Designing a minibinder against a DHH family phosphoesterase

A tyrosine in an aspartate-rich loop is the landmark of this site on the DHH family phosphoesterase from Sulfoacidibacillus ferrooxidans. Beside it run helices lined with valine, isoleucine and leucine.

Target sequence: FLMHDMHKAVARIQDAIVRKETVMIFGDYDVDGVSSVTILVKVLRKLGVDPLWRVPDRFCEGYGIRPQAVIDAKEQGVHLIITVDNGIAALEAADLARTSGIDLIVTDHHHIGHQLPDAYAL

Starting binder, 93 residues in four helices: KIIKYVIFFIIKFPKPKDNPAIKNTPDAKKGARMAKDLIKLLLNGGSKKKITKYFEKFLKFRSKNSKDSKKYLKKNLKFLKKLLQFLEEILEV

Structure prediction before any mutation:
Amino acid sequence: FLMHDMHKAVARIQDAIVRKETVMIFGDYDVDGVSSVTILVKVLRKLGVDPLWRVPDRFCEGYGIRPQAVIDAKEQGVHLIITVDNGIAALEAADLARTSGIDLIVTDHHHIGHQLPDAYAL
Amino acid sequence: KIIKYVIFFIIKFPKPKDNPAIKNTPDAKKGARMAKDLIKLLLNGGSKKKITKYFEKFLKFRSKNSKDSKKYLKKNLKFLKKLLQFLEEILEV
Repeated sequence: FLMHDMHKAVARIQDAIVRKETVMIFGDYDVDGVSSVTILVKVLRKLGVDPLWRVPDRFCEGYGIRPQAVIDAKEQGVHLIITVDNGIAALEAADLARTSGIDLIVTDHHHIGHQLPDAYAL
Repeated sequence: KIIKYVIFFIIKFPKPKDNPAIKNTPDAKKGARMAKDLIKLLLNGGSKKKITKYFEKFLKFRSKNSKDSKKYLKKNLKFLKKLLQFLEEILEV
């Protein structure tokens, strides 16, 4: 399936580029995560933004984006987190991002039809 | 524009399923380190030969406990070729 809010996600990313906001790319350590983080960072750099990127340590952080990643992002002045391949199941992180003023875009394709996090765009 | 294309590529690109058997192990930490090193190699513009070699190392590590490691490796190397082609297109645009 296509991302549920593709147009909203595109618009938010464009807005972050124009405003020179700090963006964080949160990936997974599999092939999907490596490729997606690389693509997003290269494209954003070409468009004039140097995003932060992170791959979780599954040994310590568990599976998916954790609330701690949102806390770390807020401390670094991040206004937009884009998750790849691991964000749809992270309800706690999405709720924390919303209450912390951080927009969360989720690009996961694994669980269409399951419960969706309350994110800015899916 | 290019942002829509990139997001579409990320979501729709057919990818093999990961091997969940290595979750929450010391091997998972090593896998995460290798993924970070691979991302850095890709971002810093390493040669295609060096990138391919490290990607094979990464895939072999991730498939070492898999019954279908040969199929997994072949599938992901094919994916790497497409990824490198796509990255070249992004740089030209």

All structures and binding effects here are computed, not measured, and may be mistaken. Each trial mutates the best binder so far, called the template, and is compared with it.

Trial 1. Pro14Arg, Lys23Arg and Ala28Glu leave predicted binding essentially unchanged. In helix 2, Glu28 hydrogen bonds to target Tyr29, which alanine only grazed. In the preceding loop, Arg23 trades a faint contact with target Tyr63 for one with Tyr29, and position 14 remains unengaged. Binder Ile11 loses target Met3. The template stays.

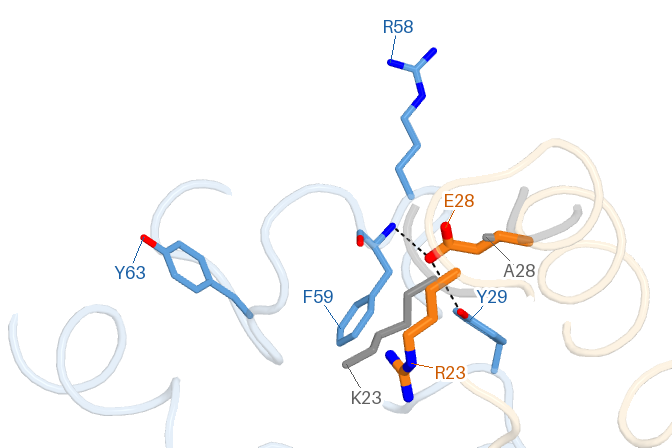
Ala28Glu and Lys23Arg near target Tyr29, Arg58, Phe59 and Tyr63, with old side chains gray, new ones orange and target residues blue. Throughout, dashed lines are the polar contacts of just the one model drawn; a bond that most other predictions lack is treated as absent in the text.

Trial 2. With Ile3Val, Phe55Met and Phe86Ile, the score is about level, and the template stands. In helix 1, Ile3 covers target Val10, Ile13, Gln14 and Leu47, whereas the shorter valine reaches only Ile13. Positions 55 and 86 release target Val31 and Ile39, respectively. Binder Leu80 picks up Val31, perhaps offsetting some of the loss.

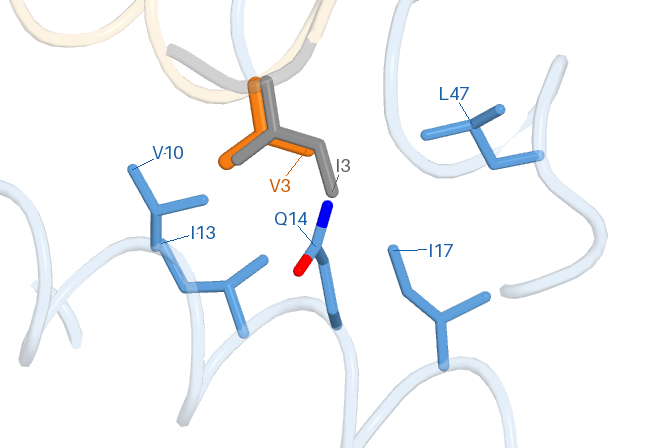
Ile3Val with target Val10, Ile13, Gln14, Ile17 and Leu47.

Trial 3. Ile3Leu, Ile11Val and Leu43Glu come out behind in the prediction and are dropped. The complex cannot be modelled reliably, so the new contacts are unknown. One suspect is Glu43, which puts a charge where helix 2 lay against target Thr38, Val41 and Lys42, but both helix 1 mutations also alter contact residues.

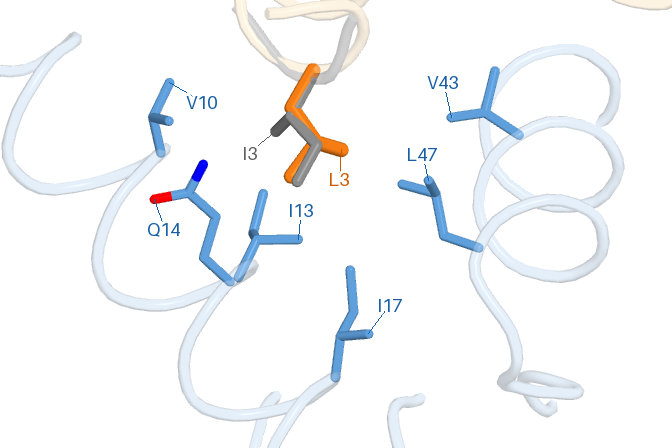
Ile3Leu with target Val10, Ile13, Gln14, Ile17, Val43 and Leu47.

Trial 4. Phe58Tyr, Phe79Tyr and Leu83Val make no appreciable difference to the score. In helix 3, Tyr58 exchanges packing on target Asp30 and Val34 for a hydrogen bond to the Tyr29 backbone. In helix 4, Tyr79 preserves the contacts with target Val31 and Ser35, while Val83 keeps Ser35 but falls short of Ile39. None is retained.

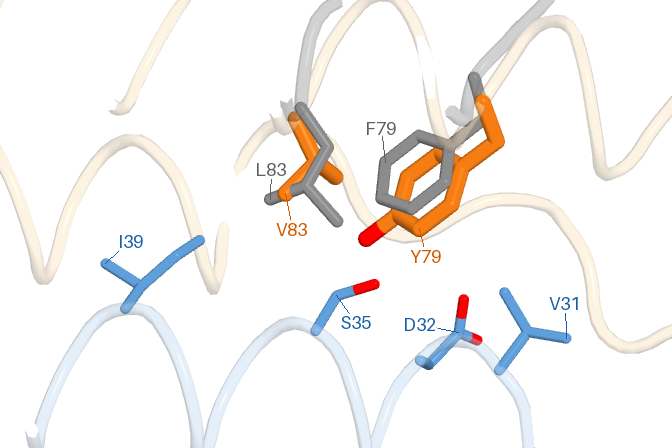
Phe79Tyr and Leu83Val with target Val31, Asp32, Ser35 and Ile39.

Trial 5. Ile10Ala improves predicted binding and becomes the template. The isoleucine rested on target Ser36 and Leu40; alanine meets Val43 instead. Binder Ile2 leaves target Leu47, and binder Leu42 loses a backbone hydrogen bond to target Lys42. A gain despite these losses suggests that removing bulk lets helix 1 settle more comfortably.

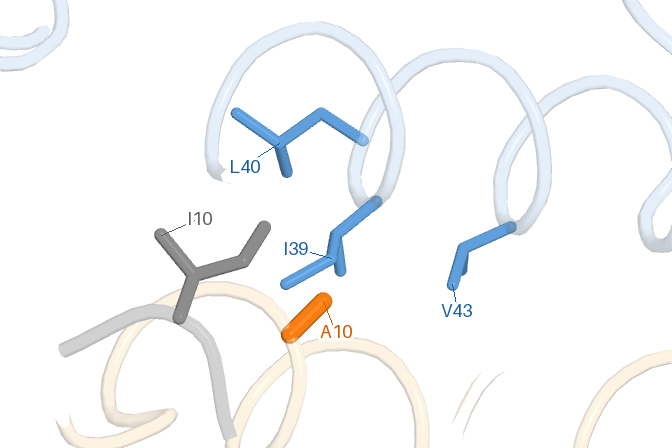
Ile10Ala with target Ile39, Leu40 and Val43, the old binder overlaid on the new pose.

Trial 6. The combination of Phe8Tyr, Ala10Met and Lys29Arg is inferior by the score and is discarded. Met10 returns to target Ser36 and Leu40, much like the original isoleucine. Nearby, Tyr8 loses the phenylalanine's contact with target Met6, and in helix 2, Arg29 leaves target Phe59 and only brushes Asp57. Renewed bulk at position 10 is a plausible cause, though not isolated.

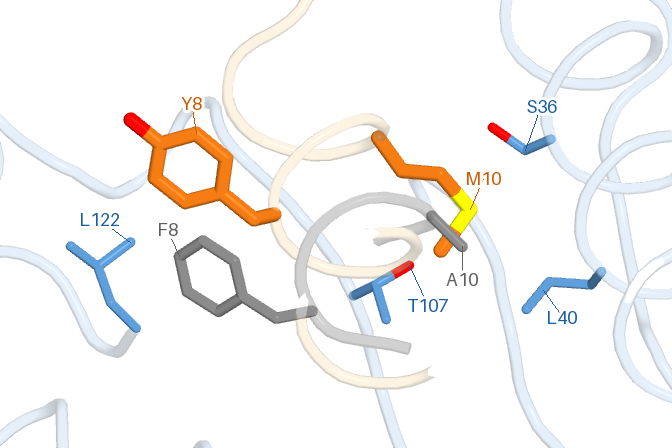
Ala10Met and Phe8Tyr with target Ser36, Leu40, Thr107 and Leu122, the old binder overlaid on the new pose.

Trial 7. Leu83Met leaves the prediction about where it was, so leucine stays. Methionine covers the same target residues, Ser35 and Ile39, although binder Phe86 loses target Ile39 and binder Leu87 loses target Thr38. This spot on helix 4 seems to accept either nonpolar side chain.

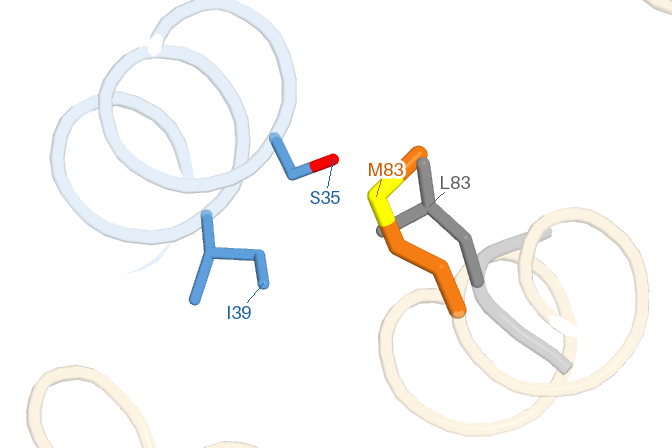
Leu83Met with target Ser35 and Ile39.

Trial 8. Asn24Met, Leu83Asn and Glu92Gln sharply reduce predicted binding and are set aside. Loop residue Met24 gains target Phe59, and Gln92 loses a marginal contact with target Lys46. Asn83 hydrogen bonds to target Ser35 but abandons Ile39, while binder Phe58 and Phe79 also lose packing. Valine lost Ile39 in trial 4 without an overall penalty, so the polarity of asparagine is the likelier problem.

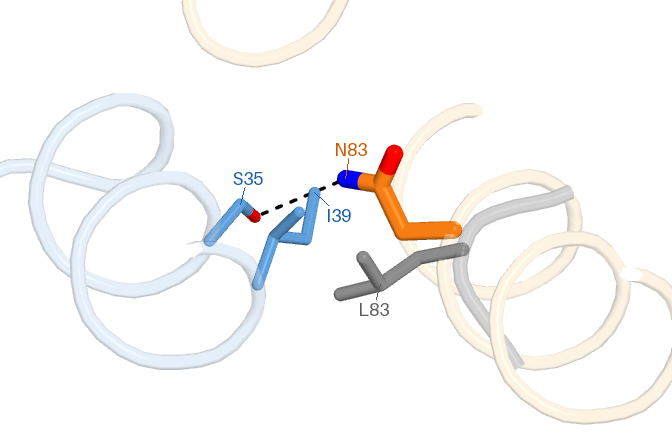
Leu83Asn with target Ser35 and Ile39.

Trial 9. With Ile7Val, Ala10Lys and Phe79Tyr, the design falls behind the template in the prediction and is not kept. Ile7 now occupies the target patch of Val10, Ile13, Gln14 and Leu47, and valine gives all of it up. Lys10, long and charged, leaves target Val43 for glancing contacts around Ser36 and Asp108. Tyr79 disengages from target Val31 and Ser35. A new salt bridge from binder Lys15 to target Asp30 apparently cannot compensate.

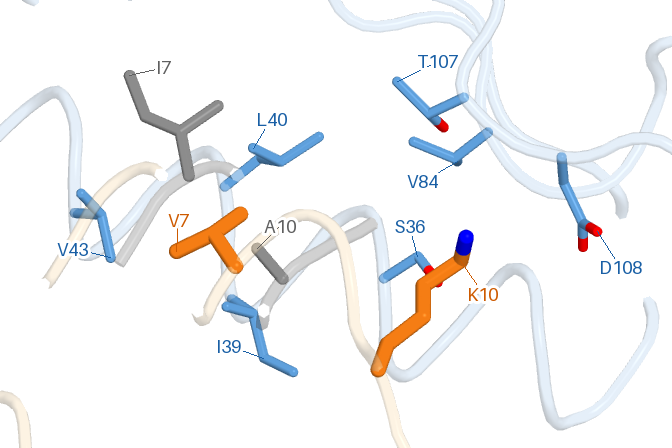
Ile7Val and Ala10Lys with target Ser36, Ile39, Leu40, Val43 and Asp108, the old binder overlaid on the new pose.

Trial 10. Phe58Tyr, Tyr72Phe and Leu87Ala score below the template, which stays. Tyr58 makes the same exchange as in trial 4, and position 72 only skims target Val31 either way. Ala87 keeps target Lys42 but uncovers Thr38 and Ile39, making lost helix 4 packing the more probable explanation.

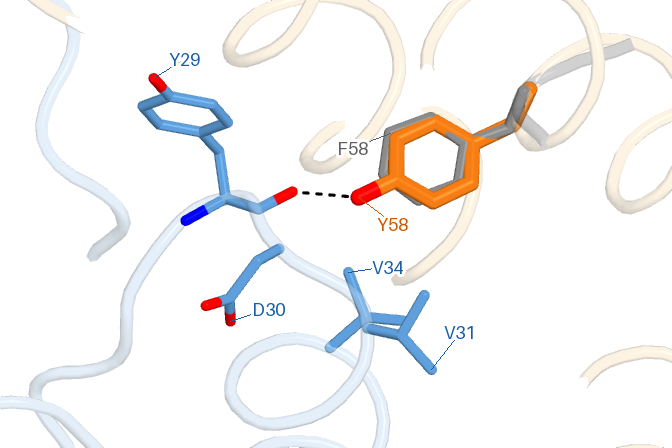
Phe58Tyr with target Tyr29, Asp30, Val31 and Val34.

Trial 11. Pro20Phe, Ile22Leu and Lys23Arg come out ahead in the prediction, and all enter the template. These loop positions previously had no stable hold on the target. Leu22 now lies against target Tyr29, and Arg23 forms a salt bridge with target Asp28 while resting on Tyr63. Phe20 remains unengaged. Arginine suits such acidic, aromatic surroundings, but it brought no overall gain in trial 1, so context probably matters.

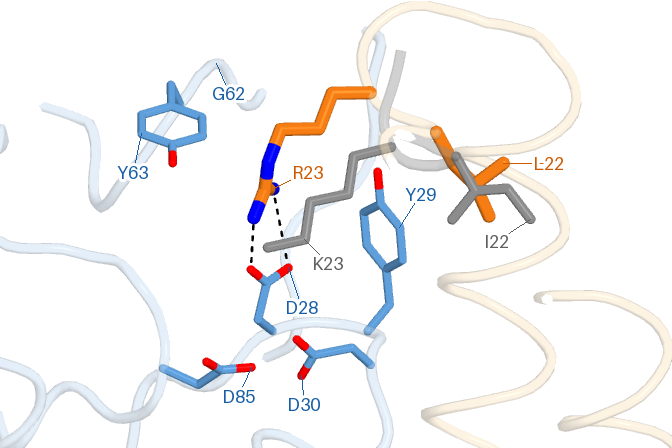
Lys23Arg and Ile22Leu with target Asp28, Tyr29, Asp30, Gly62, Tyr63 and Asp85.

Trial 12. Predicted binding is reduced by Ile3Met, Leu43Val and Asn76Asp, so the template holds. Met3 adds target Ile17, and position 76 stays barely in reach of target Val31. Val43 gains a backbone hydrogen bond to target Arg45 but loses the leucine's packing on Lys42 and Trp53. Binder Lys36 also leaves Trp53, and binder Arg62 releases target Tyr29 and Asp30. The shorter side chain at 43 may loosen this side of the interface.

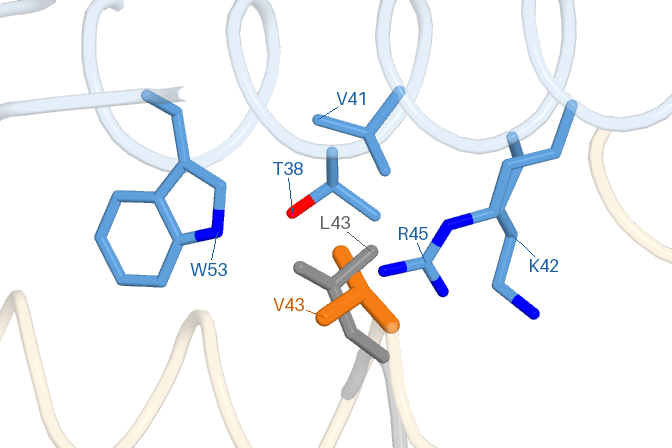
Leu43Val with target Thr38, Val41, Lys42, Arg45 and Trp53.

Trial 13. The design carrying Lys4Arg, Ala28Glu and Leu42Met is superior by the score and becomes the template. On helix 1, Arg4 adds target Ala11 and a hydrogen bond to Gln14. Glu28 hydrogen bonds to target Tyr29 and the Phe59 backbone, which alanine's methyl cannot do. Met42 sits on target Thr38 as leucine did. Binder Lys36 gains a salt bridge to target Asp57, while binder Leu22 leaves Tyr29. The polar contacts plausibly help, though no mutation can be credited alone.

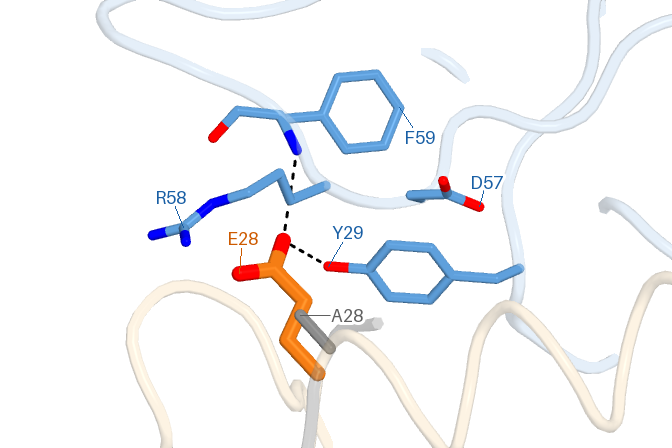
Ala28Glu with target Tyr29, Asp57, Arg58 and Phe59.

Trial 14. Val6Ala puts the design far behind in the prediction, and valine stays. Where valine sat against target Val43, alanine only grazes it and Ile39. The pose shifts, and binder Arg4 loses target Ala11 and Gln14. Val6 appears to hold helix 1 in place: the same reduction to alanine that helps one turn along is costly here.

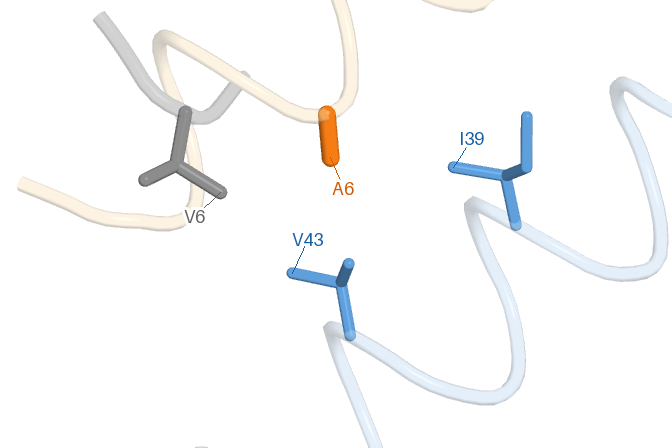
Val6Ala with target Ile39 and Val43, the old binder overlaid on the new pose.

Trial 15. Lys1Asn, Ala10Ile and Ala35Met lower predicted binding and are not carried forward. Asn1 hardly reaches the target, while Met35 in helix 2 extends beyond target Tyr29 to Gly33, Val34 and Val55. Ile10 moves from target Val43 to Ser36, Ile39 and Leu40, and binder Arg4 again loses Gln14. Broader packing does not pay here, consistent with trial 5's preference for alanine at position 10.

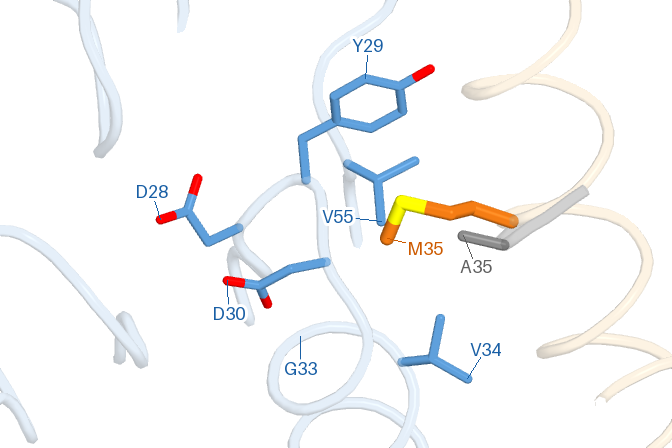
Ala35Met with target Asp28, Tyr29, Asp30, Gly33, Val34 and Val55.

Trial 16. Phe8Ser, Lys17Gly and Phe61Lys are far inferior by the score, leaving the template in place. Ser8 keeps only a trace of the ring's contact with target Met6. Position 17 remains marginal to target Asp32, and 61 has no lasting contact, though these mutations might disturb the binder's own fold. Binder Arg23 and Glu28 both lose target Phe59. The damage cannot be assigned to one mutation.

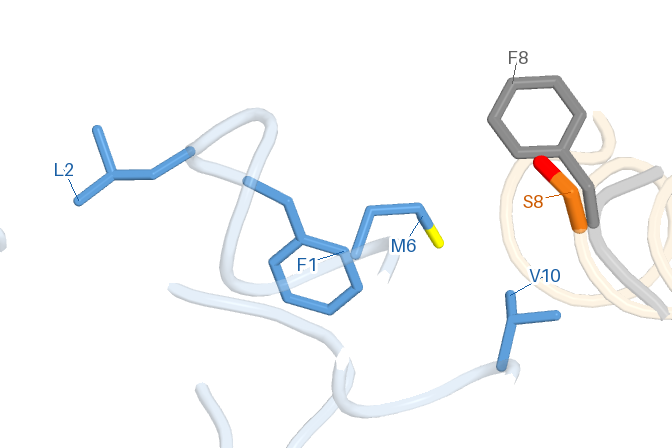
Phe8Ser with target Phe1, Leu2, Met6 and Val10.

The best design is that of trial 13, far ahead of the start in the prediction and with a confidently modelled interface. It carries Lys4Arg, Ile10Ala, Pro20Phe, Ile22Leu, Lys23Arg, Ala28Glu and Leu42Met.

Final sequence: KIIRYVIFFAIKFPKPKDNFALRNTPDEKKGARMAKDLIKLMLNGGSKKKITKYFEKFLKFRSKNSKDSKKYLKKNLKFLKKLLQFLEEILEV

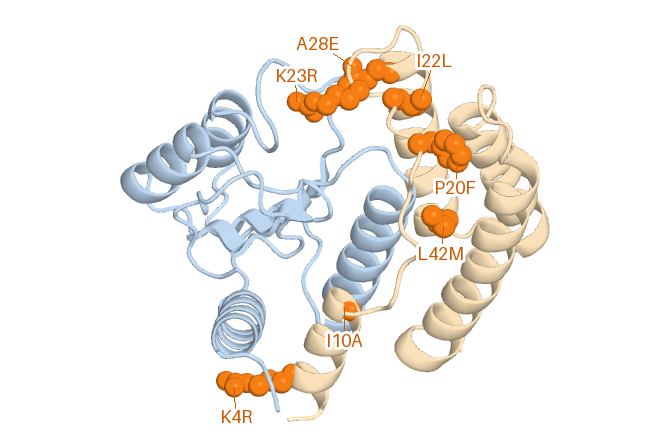
The final complex, target pale blue and binder pale orange, with side chains that differ from the start as orange spheres.

Against the target's helices, the predictions favor nonpolar side chains of carefully matched size. The firmest evidence, from single mutations, supports binder Val6 and a small Ala10, both against target Val43, and either leucine or methionine at 83 over target Ile39. Combined mutations suggest keeping Ile7 on the target's Ile13 and Leu47 patch, Phe8 on target Met6, Leu43 against target Val41 and Trp53, and Leu87 on target Ile39.

Around target Tyr29 and its neighboring loops, the favored design offers polar partners: binder Glu28 for Tyr29 and the Phe59 backbone, Arg23 for Phe59 and Tyr63, Lys36 for Asp57, and Arg62 for the Tyr29 backbone. At the other end, binder Arg4 hydrogen bonds to target Gln14. The predictions argue against bulk at position 10 and alanine at 6 and, more tentatively, against shortening 7, 8, 43 or 87 or placing polar side chains at 43 or 83.